# Minibinder mutations against a cyanobacterial universal stress protein

The target is a universal stress protein from Cyanophyceae.

Target sequence: MSFHQILVAIDQSNLCEAVFSQALNLAELNQAKLMLLHCINSEILGESTITMPLDMGLYPPMVNTAYENQNNIMQQRLEESKAMLRRYCETASSRGITTEFDYKIGDPGQYLCQVARNWGADLIVLGRRGHKGLTEVFLGSVSNYVLHNAHCSVLVIQ

Starting binder sequence: DNKGIEYYIVTLVIDPGGQATVRFAYYKDGELKQERFLMFQVPPTMTVDDIQAIIDEAFRPFVKDVKDDQ

This is the structural model for those sequences.
Amino acid sequence: MSFHQILVAIDQSNLCEAVFSQALNLAELNQAKLMLLHCINSEILGESTITMPLDMGLYPPMVNTAYENQNNIMQQRLEESKAMLRRYCETASSRGITTEFDYKIGDPGQYLCQVARNWGADLIVLGRRGHKGLTEVFLGSVSNYVLHNAHCSVLVIQ
Amino acid sequence: DNKGIEYYIVTLVIDPGGQATVRFAYYKDGELKQERFLMFQVPPTMTVDDIQAIIDEAFRPFVKDVKDDQ
Repeated sequence: MSFHQILVAIDQSNLCEAVFSQALNLAELNQAKLMLLHCINSEILGESTITMPLDMGLYPPMVNTAYENQNNIMQQRLEESKAMLRRYCETASSRGITTEFDYKIGDPGQYLCQVARNWGADLIVLGRRGHKGLTEVFLGSVSNYVLHNAHCSVLVIQ
Repeated sequence: DNKGIEYYIVTLVIDPGGQATVRFAYYKDGELKQERFLMFQVPPTMTVDDIQAIIDEAFRPFVKDVKDDQ
């Protein structure tokens, strides 16, 4: 069994290091190229929503400030995710593995399958659960979408 | 006016240890819409043509993803 192009779905969960580590080992064993795709489920990001009382017309700047704070939190989490992906790719590159990384918010499962097709992935590696440790009995929405829609082999790390 | 203007920016940085980092960036109407990073080692025997071939090979799928997202 030989894999040449391995696409890895990475999030900020406690499983992401295990997912990356196993994908990297496979890439080394197969002399494969690696691509990391950051999968952010927008439902999980929405849990950080700030609620403001809006029944007073004297606080339009407070409404704008709450909106700006929510947007700033999102951008900060994106930059943290990019830094994590860069660190993973630097690790893989230092071991002689050609690596790429990309990211998307919104419909990451759909984008993950699109990237796999266009890049020519022959294996997708992902975690069973989404980041943030949600309900553990079933697959996360990204994993479930990928298992139903991928054109290639899928490895689920539990 | 910048309406409908689309372009790509490709940048290459090679650090003293020989690690190359390439950024592919797609802009539309002055806004960054998509980016992808490529990292690989550049041994002393690798030529400029070799580097260009690695970058071109990675760039084509990125462009395809950009077009598919539209």

All structures and outcomes here are predictions from a model, and none has been checked by experiment.

## 1. Binder positions 21, 35 and 37

The mutant combining Thr21 to Ile, Glu35 to Pro and Phe37 to Tyr is strongly disfavored by the calculation, which finds no reliable binding arrangement. The starting design remains the incumbent.

On the binder's third strand, Glu35 forms a salt bridge with target Lys82 and hydrogen-bonds to target Tyr103, while Phe37 pairs backbones with target Phe101. Thr21 only grazes target Arg86. Proline removes the charge and suits strands poorly, making it a plausible but unisolated cause.

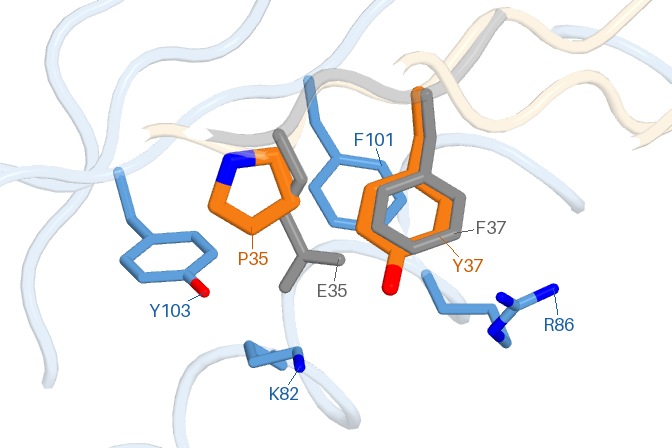
Phe37 to Tyr and Glu35 to Pro are overlaid on the incumbent's pose near target Lys82, Arg86, Phe101 and Tyr103, with old side chains gray, new ones orange and target residues blue. Here and below, any dashes link polar atoms that lie close in one sampled model; the description keeps to bonds found in a majority of the models.

## 2. Binder positions 37 and 69

With Phe37 to Trp and Asp69 to Asn, the mutant is superior by the score and becomes the incumbent.

Trp37 keeps the backbone hydrogen bond and packing with target Phe101 while offering a larger ring. On the binder's helix, Asn69 gives up the salt bridge to target Lys104 but still hydrogen-bonds to target Gln114. Binder Gln34 gains a hydrogen bond to target Tyr111. Either mutation could account for the gain.

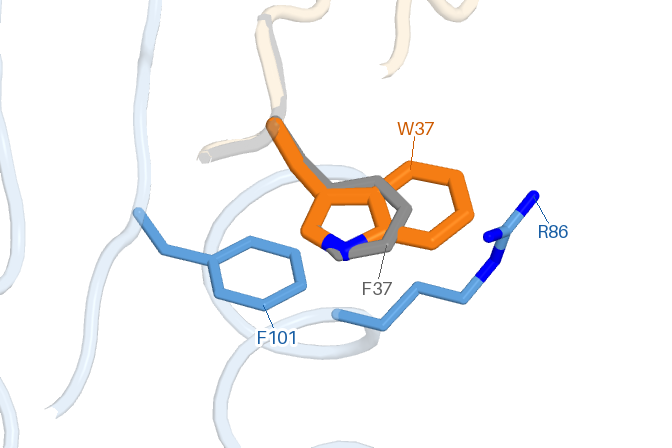
Phe37 to Trp is shown beside target Arg86 and Phe101.

## 3. Binder positions 36 and 57

Arg36 to Val with Glu57 to Trp is far inferior by the score, and the mutant cannot be placed with confidence.

In the incumbent, Arg36 lies against target Met35 and Asp102 and forms a salt bridge with the latter. Glu57, on the helix, pairs with target Lys33. Neither hydrophobic replacement can make these charge pairs, which may explain the result.

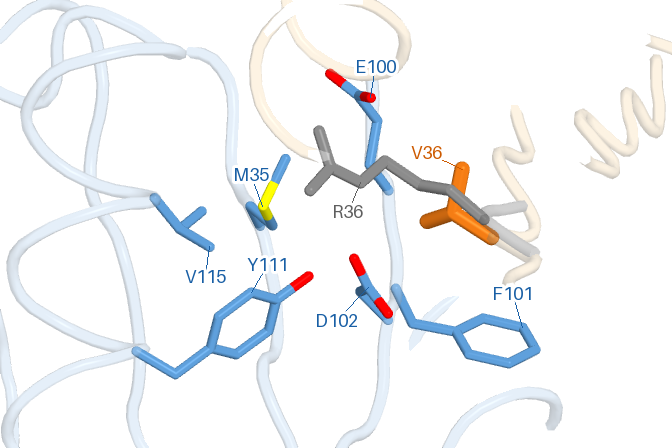
Arg36 to Val is overlaid on the incumbent's pose near target Met35, Glu100, Phe101 and Asp102.

## 4. Binder positions 41 and 57

The calculation heavily disfavors Gln41 to Asn together with Glu57 to Met, and yields no trustworthy complex.

Gln41, on the third strand, only brushes target Ser93 and Ser94, so shortening it seems to put little at stake. Met57 cannot keep the salt bridge to target Lys33. Losing the acid is a reasonable suspect, though it is not tested alone.

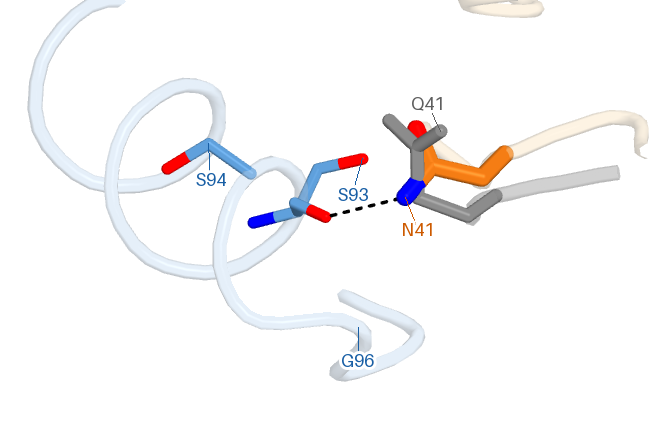
Gln41 to Asn is shown near target Ser93, Ser94 and Gly96.

## 5. Binder positions 35 and 39

Pairing Glu35 to Pro with Met39 to Leu gives a much inferior mutant by the score, with no settled position on the target.

The incumbent's Met39 rests on Arg86, Cys89 and Glu90 of a target helix, and its backbone hydrogen-bonds to target Thr99. Branched leucine may fit there less well than flexible methionine. Proline again removes the Glu35 side chain, however, and could be enough by itself.

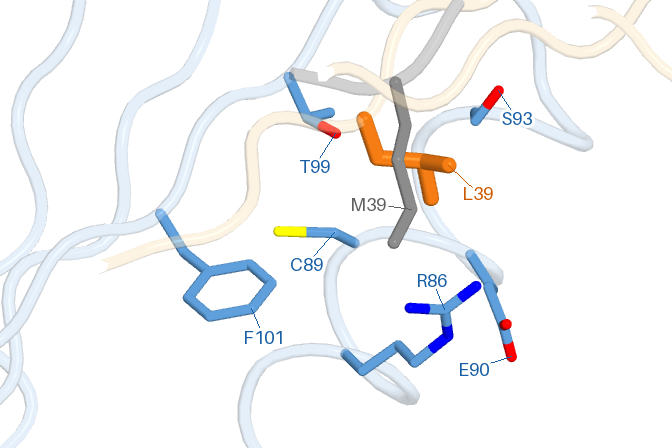
Met39 to Leu is overlaid on the incumbent's pose near target Arg86, Cys89, Glu90 and Thr99.

## 6. Binder positions 2, 19 and 23

Asn2 to Leu, Gln19 to Arg and Arg23 to Gln are together strongly disfavored by the calculation.

On the second strand, Arg19 keeps glutamine's hydrogen bond to target Ser93 and adds packing against target Glu90. Position 2, in a loop, and position 23, on the second strand, make no lasting target contact before or after. The contacts do not explain the drop.

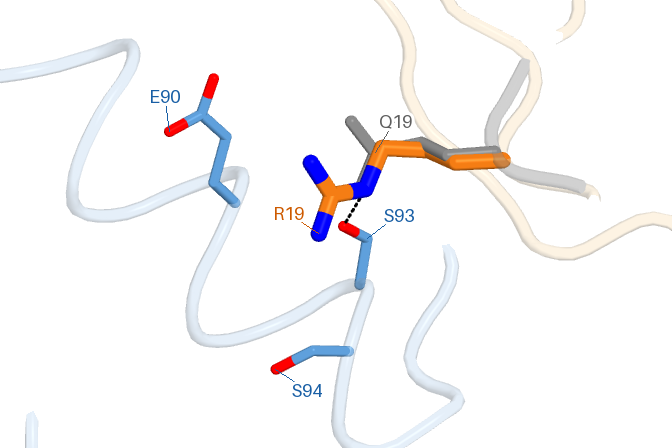
Gln19 to Arg is shown with target Glu90, Ser93 and Ser94.

## 7. Binder positions 57 and 69

By the score, the mutant carrying Glu57 to Lys and Asn69 to Gly is far inferior to the incumbent.

Lys57 puts a positive charge beside target Lys33, where there was a salt bridge. Gly69 loses the hydrogen bond to target Gln114, although binder Asp65 gains a backbone hydrogen bond to that residue. Charge repulsion and the lost amide could both contribute.

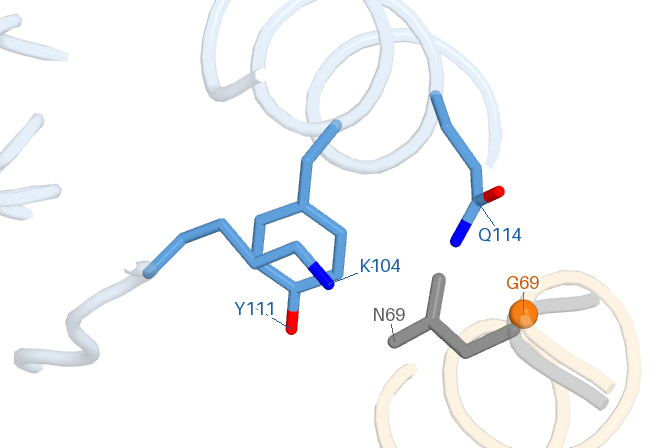
Asn69 to Gly is shown near target Lys104, Tyr111 and Gln114.

## 8. Binder positions 61 and 69

Pro61 to Ile plus Asn69 to Val is disfavored by a wide margin, and the calculation leaves the binding mode uncertain.

Pro61 sits in the binder's helix against target Trp119, and proline rings often pack well on aromatic faces. Isoleucine changes that shape, while valine cannot make the side-chain hydrogen bond to target Gln114. Either loss might loosen the helix's hold.

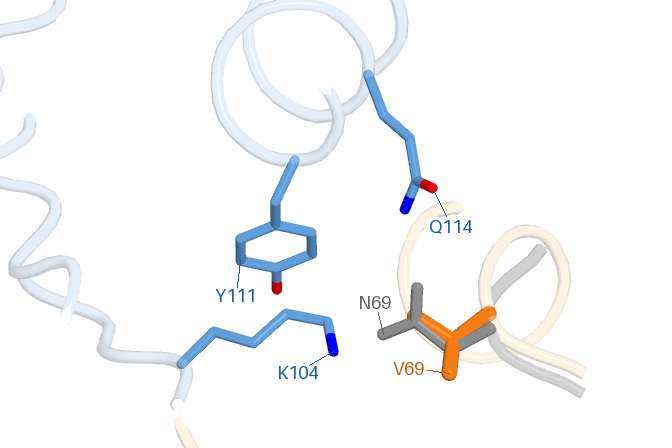
Asn69 to Val is overlaid on the incumbent's pose near target Lys104, Tyr111 and Gln114.

## 9. Binder positions 23, 37 and 41

The combination of Arg23 to Gln, Trp37 to Phe and Gln41 to Met is much inferior by the score.

Phe37 retains both contacts with target Phe101, and Met41 now packs against target Ser93. Elsewhere, binder Arg36 and Asp65 approach like charges, target Lys104 and Asp102 respectively. Binder Gln34 loses target Tyr111, and binder Asp68 stops packing on target Gln114. Gln23 has no stable contact, but it also appears in mutant 6, hinting that Arg23 matters indirectly.

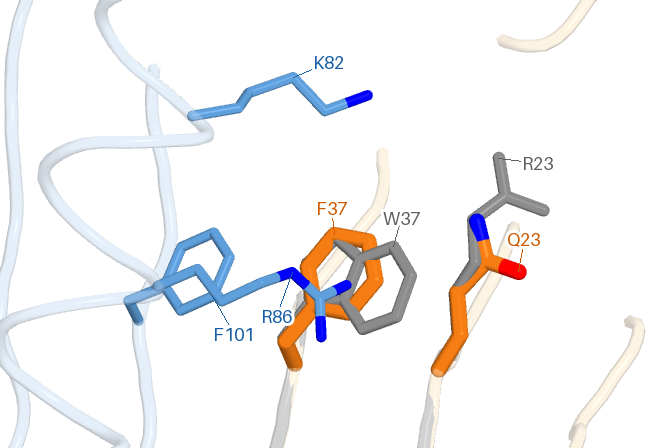
Trp37 to Phe and Arg23 to Gln are shown near target Lys82, Arg86 and Phe101.

## 10. Binder positions 35 and 39

Glu35 to Arg with Met39 to Leu is heavily disfavored by the calculation, and no dependable complex emerges.

Arginine would face target Lys82 with a like charge in place of the salt bridge. It suits a strand better than proline, so backbone distortion alone is unlikely to explain all the losses involving position 35. Leu39 is again present, and its share remains unknown.

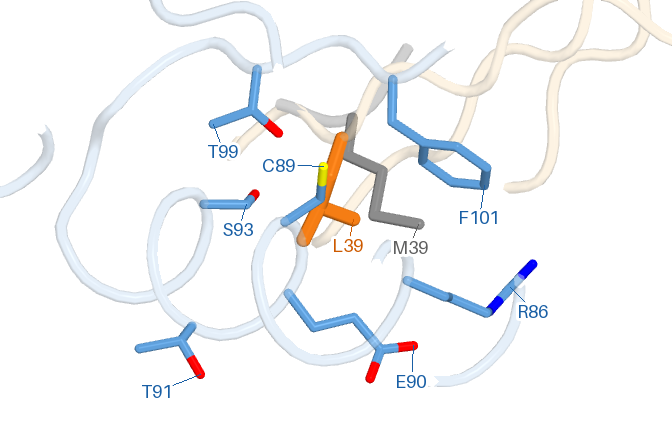
Met39 to Leu is overlaid on the incumbent's pose beside target Arg86, Cys89, Glu90 and Phe101.

## 11. Binder positions 61 and 69

The mutant with Pro61 to Gly and Asn69 to Asp is far inferior by the score and has no convincing placement.

Asp69 restores the starting residue, which contacted target Lys104 and Gln114. Suspicion therefore falls more on Gly61, which has no side chain to lay against target Trp119 and makes the backbone more flexible.

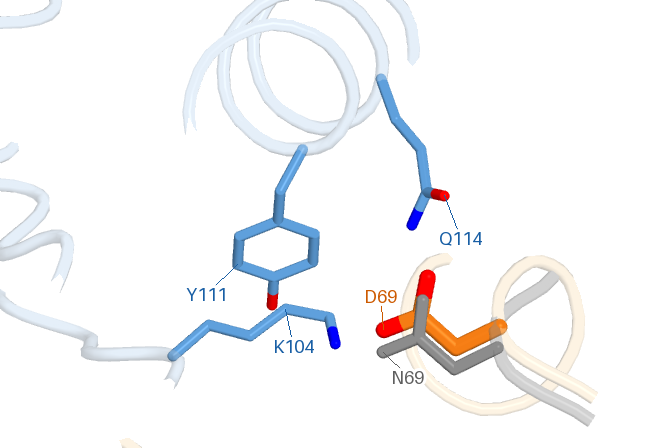
Asn69 to Asp is overlaid on the incumbent's pose near target Lys104, Tyr111 and Gln114.

## 12. Binder positions 38 and 41

The calculation strongly disfavors Leu38 to His combined with Gln41 to Gly, leaving the complex unresolved.

Leu38 packs against target Glu100, between two binder residues that hydrogen-bond to the target's backbone. Histidine is more polar and differently shaped, and glycine tends to destabilize strands. Either could disturb the pairing.

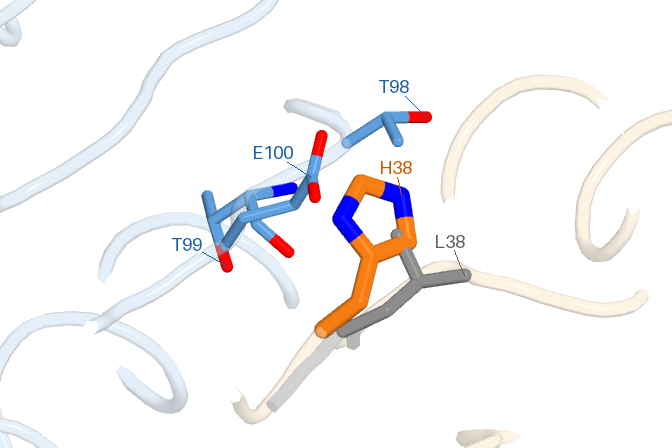
Leu38 to His is overlaid on the incumbent's pose near target Thr98, Thr99 and Glu100.

## 13. Binder positions 9, 19 and 57

Ile9 to Glu, Gln19 to Arg and Glu57 to Asp give a mutant that is favored by the calculation, and all three carry forward.

Arg19 packs on target Glu90 and hydrogen-bonds to its backbone as well as to target Ser93. Its reach and multiple donors may suit this helix surface, so the drop in mutant 6 need not be its doing. Position 9, on the first strand, stays without steady target contact. The shorter Asp57 only grazes target Lys33, showing that this salt bridge is dispensable here.

Binder Arg36, Asp65, Gln34 and Asp68 shift just as in mutant 9, so those shifts alone probably do not explain that loss.

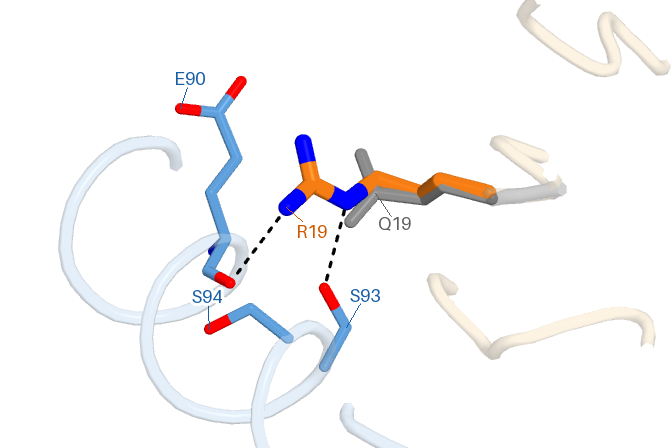
Gln19 to Arg is shown beside target Glu90, Ser93 and Ser94.

## 14. Binder positions 34 and 64

Against the new incumbent, Gln34 to Leu with Lys64 to Arg is much inferior by the score, with no credible docking arrangement.

Gln34, on the third strand, now hydrogen-bonds to target Lys104, which leucine's side chain cannot do. Lys64, on the helix, packs against target Asn118. Arginine keeps the charge but has a broader tip that may fit less well.

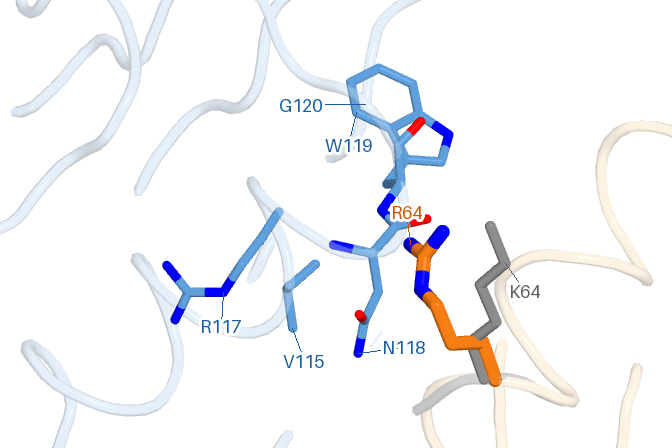
Lys64 to Arg is overlaid on the incumbent's pose near target Val115, Arg117, Asn118 and Trp119.

## 15. Binder positions 58 and 69

Ala58 to Asn and Asn69 to Lys are jointly disfavored by a large margin, and the calculation cannot position the binder reliably.

Ala58 lightly touches target Glu100, and asparagine is larger and less suited to a helix. Lys69 replaces the amide that hydrogen-bonds to target Gln114 and could bring a positive charge close to target Lys104. Both are possible causes.

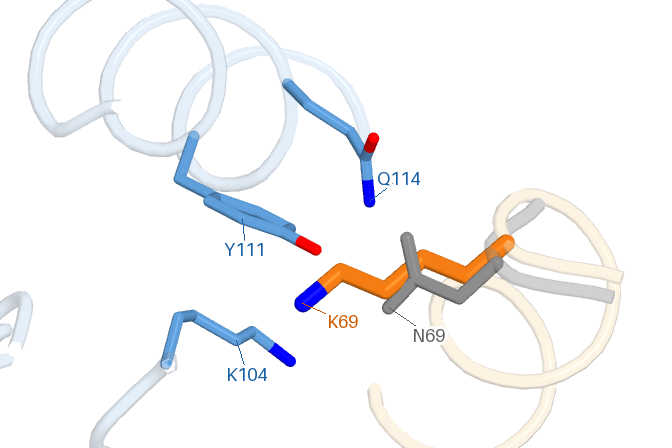
Asn69 to Lys is overlaid on the incumbent's pose near target Lys104, Tyr111 and Gln114.

## 16. Binder positions 41 and 68

With Gln41 to Met and Asp68 to Tyr, the mutant is superior by the score and replaces the incumbent.

Met41 turns a glancing contact into packing on target Ser93, so it is not inherently harmful despite mutant 9. Tyr68 trades a hydrogen bond to target Asn118 for packing against target Gln114. Binder Arg19 adds a hydrogen bond to target Ser94, and binder Asp65 gains a salt bridge to target Lys104 while losing its packing on Asn118. Added packing may help, but neither mutation is isolated.

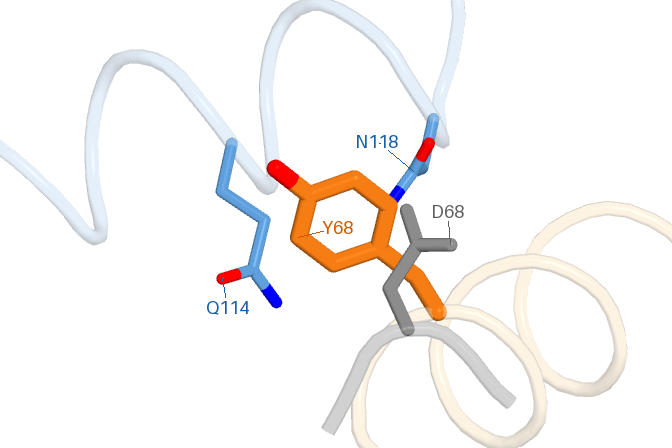
Asp68 to Tyr is shown with target Gln114 and Asn118.

## What the predictions favor

Mutant 16 is the best design overall, far superior to the start by the score and with a confidently predicted interface. It keeps the mutations of mutants 2, 13 and 16: Glu9, Arg19, Trp37, Met41, Asp57, Tyr68 and Asn69.

Final binder sequence: DNKGIEYYEVTLVIDPGGRATVRFAYYKDGELKQERWLMFMVPPTMTVDDIQAIIDDAFRPFVKDVKYNQ

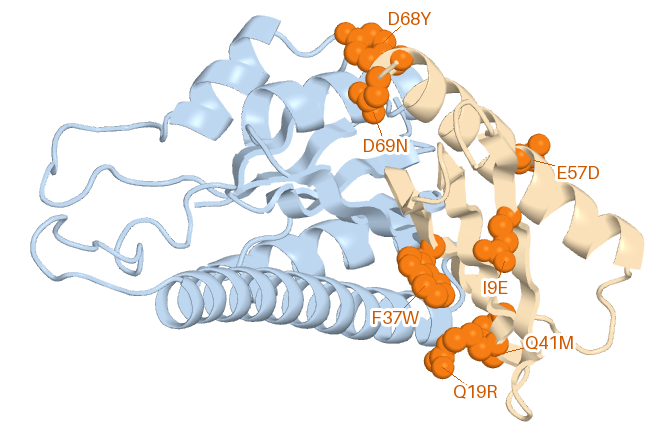
The final complex is shown with the target pale blue, the binder pale orange and side chains that differ from the start as orange spheres.

The predictions favor a binder strand paired with target Thr99 and Phe101. Along it, they favor an acid at 35 for target Lys82, arginine at 36 for target Asp102 and a large aromatic at 37. Hydrophobic Leu38, Met39, Phe40 and Met41 supply packing, while neighboring Arg19 reaches target Glu90, Ser93 and Ser94.

On the binder's helix, the favored set is Pro61 against target Trp119, Lys64 against target Asn118, an acid at 65 for target Lys104, and Tyr68 and Asn69 at target Gln114. Position 57 does best as an acid, even without its salt bridge.

The calculation suggests avoiding proline or glycine in the pairing strand, positive charge at 35, 57 or 69, and replacement of Pro61 or Arg23. Because every mutant combines mutations, these single-position preferences remain inferences.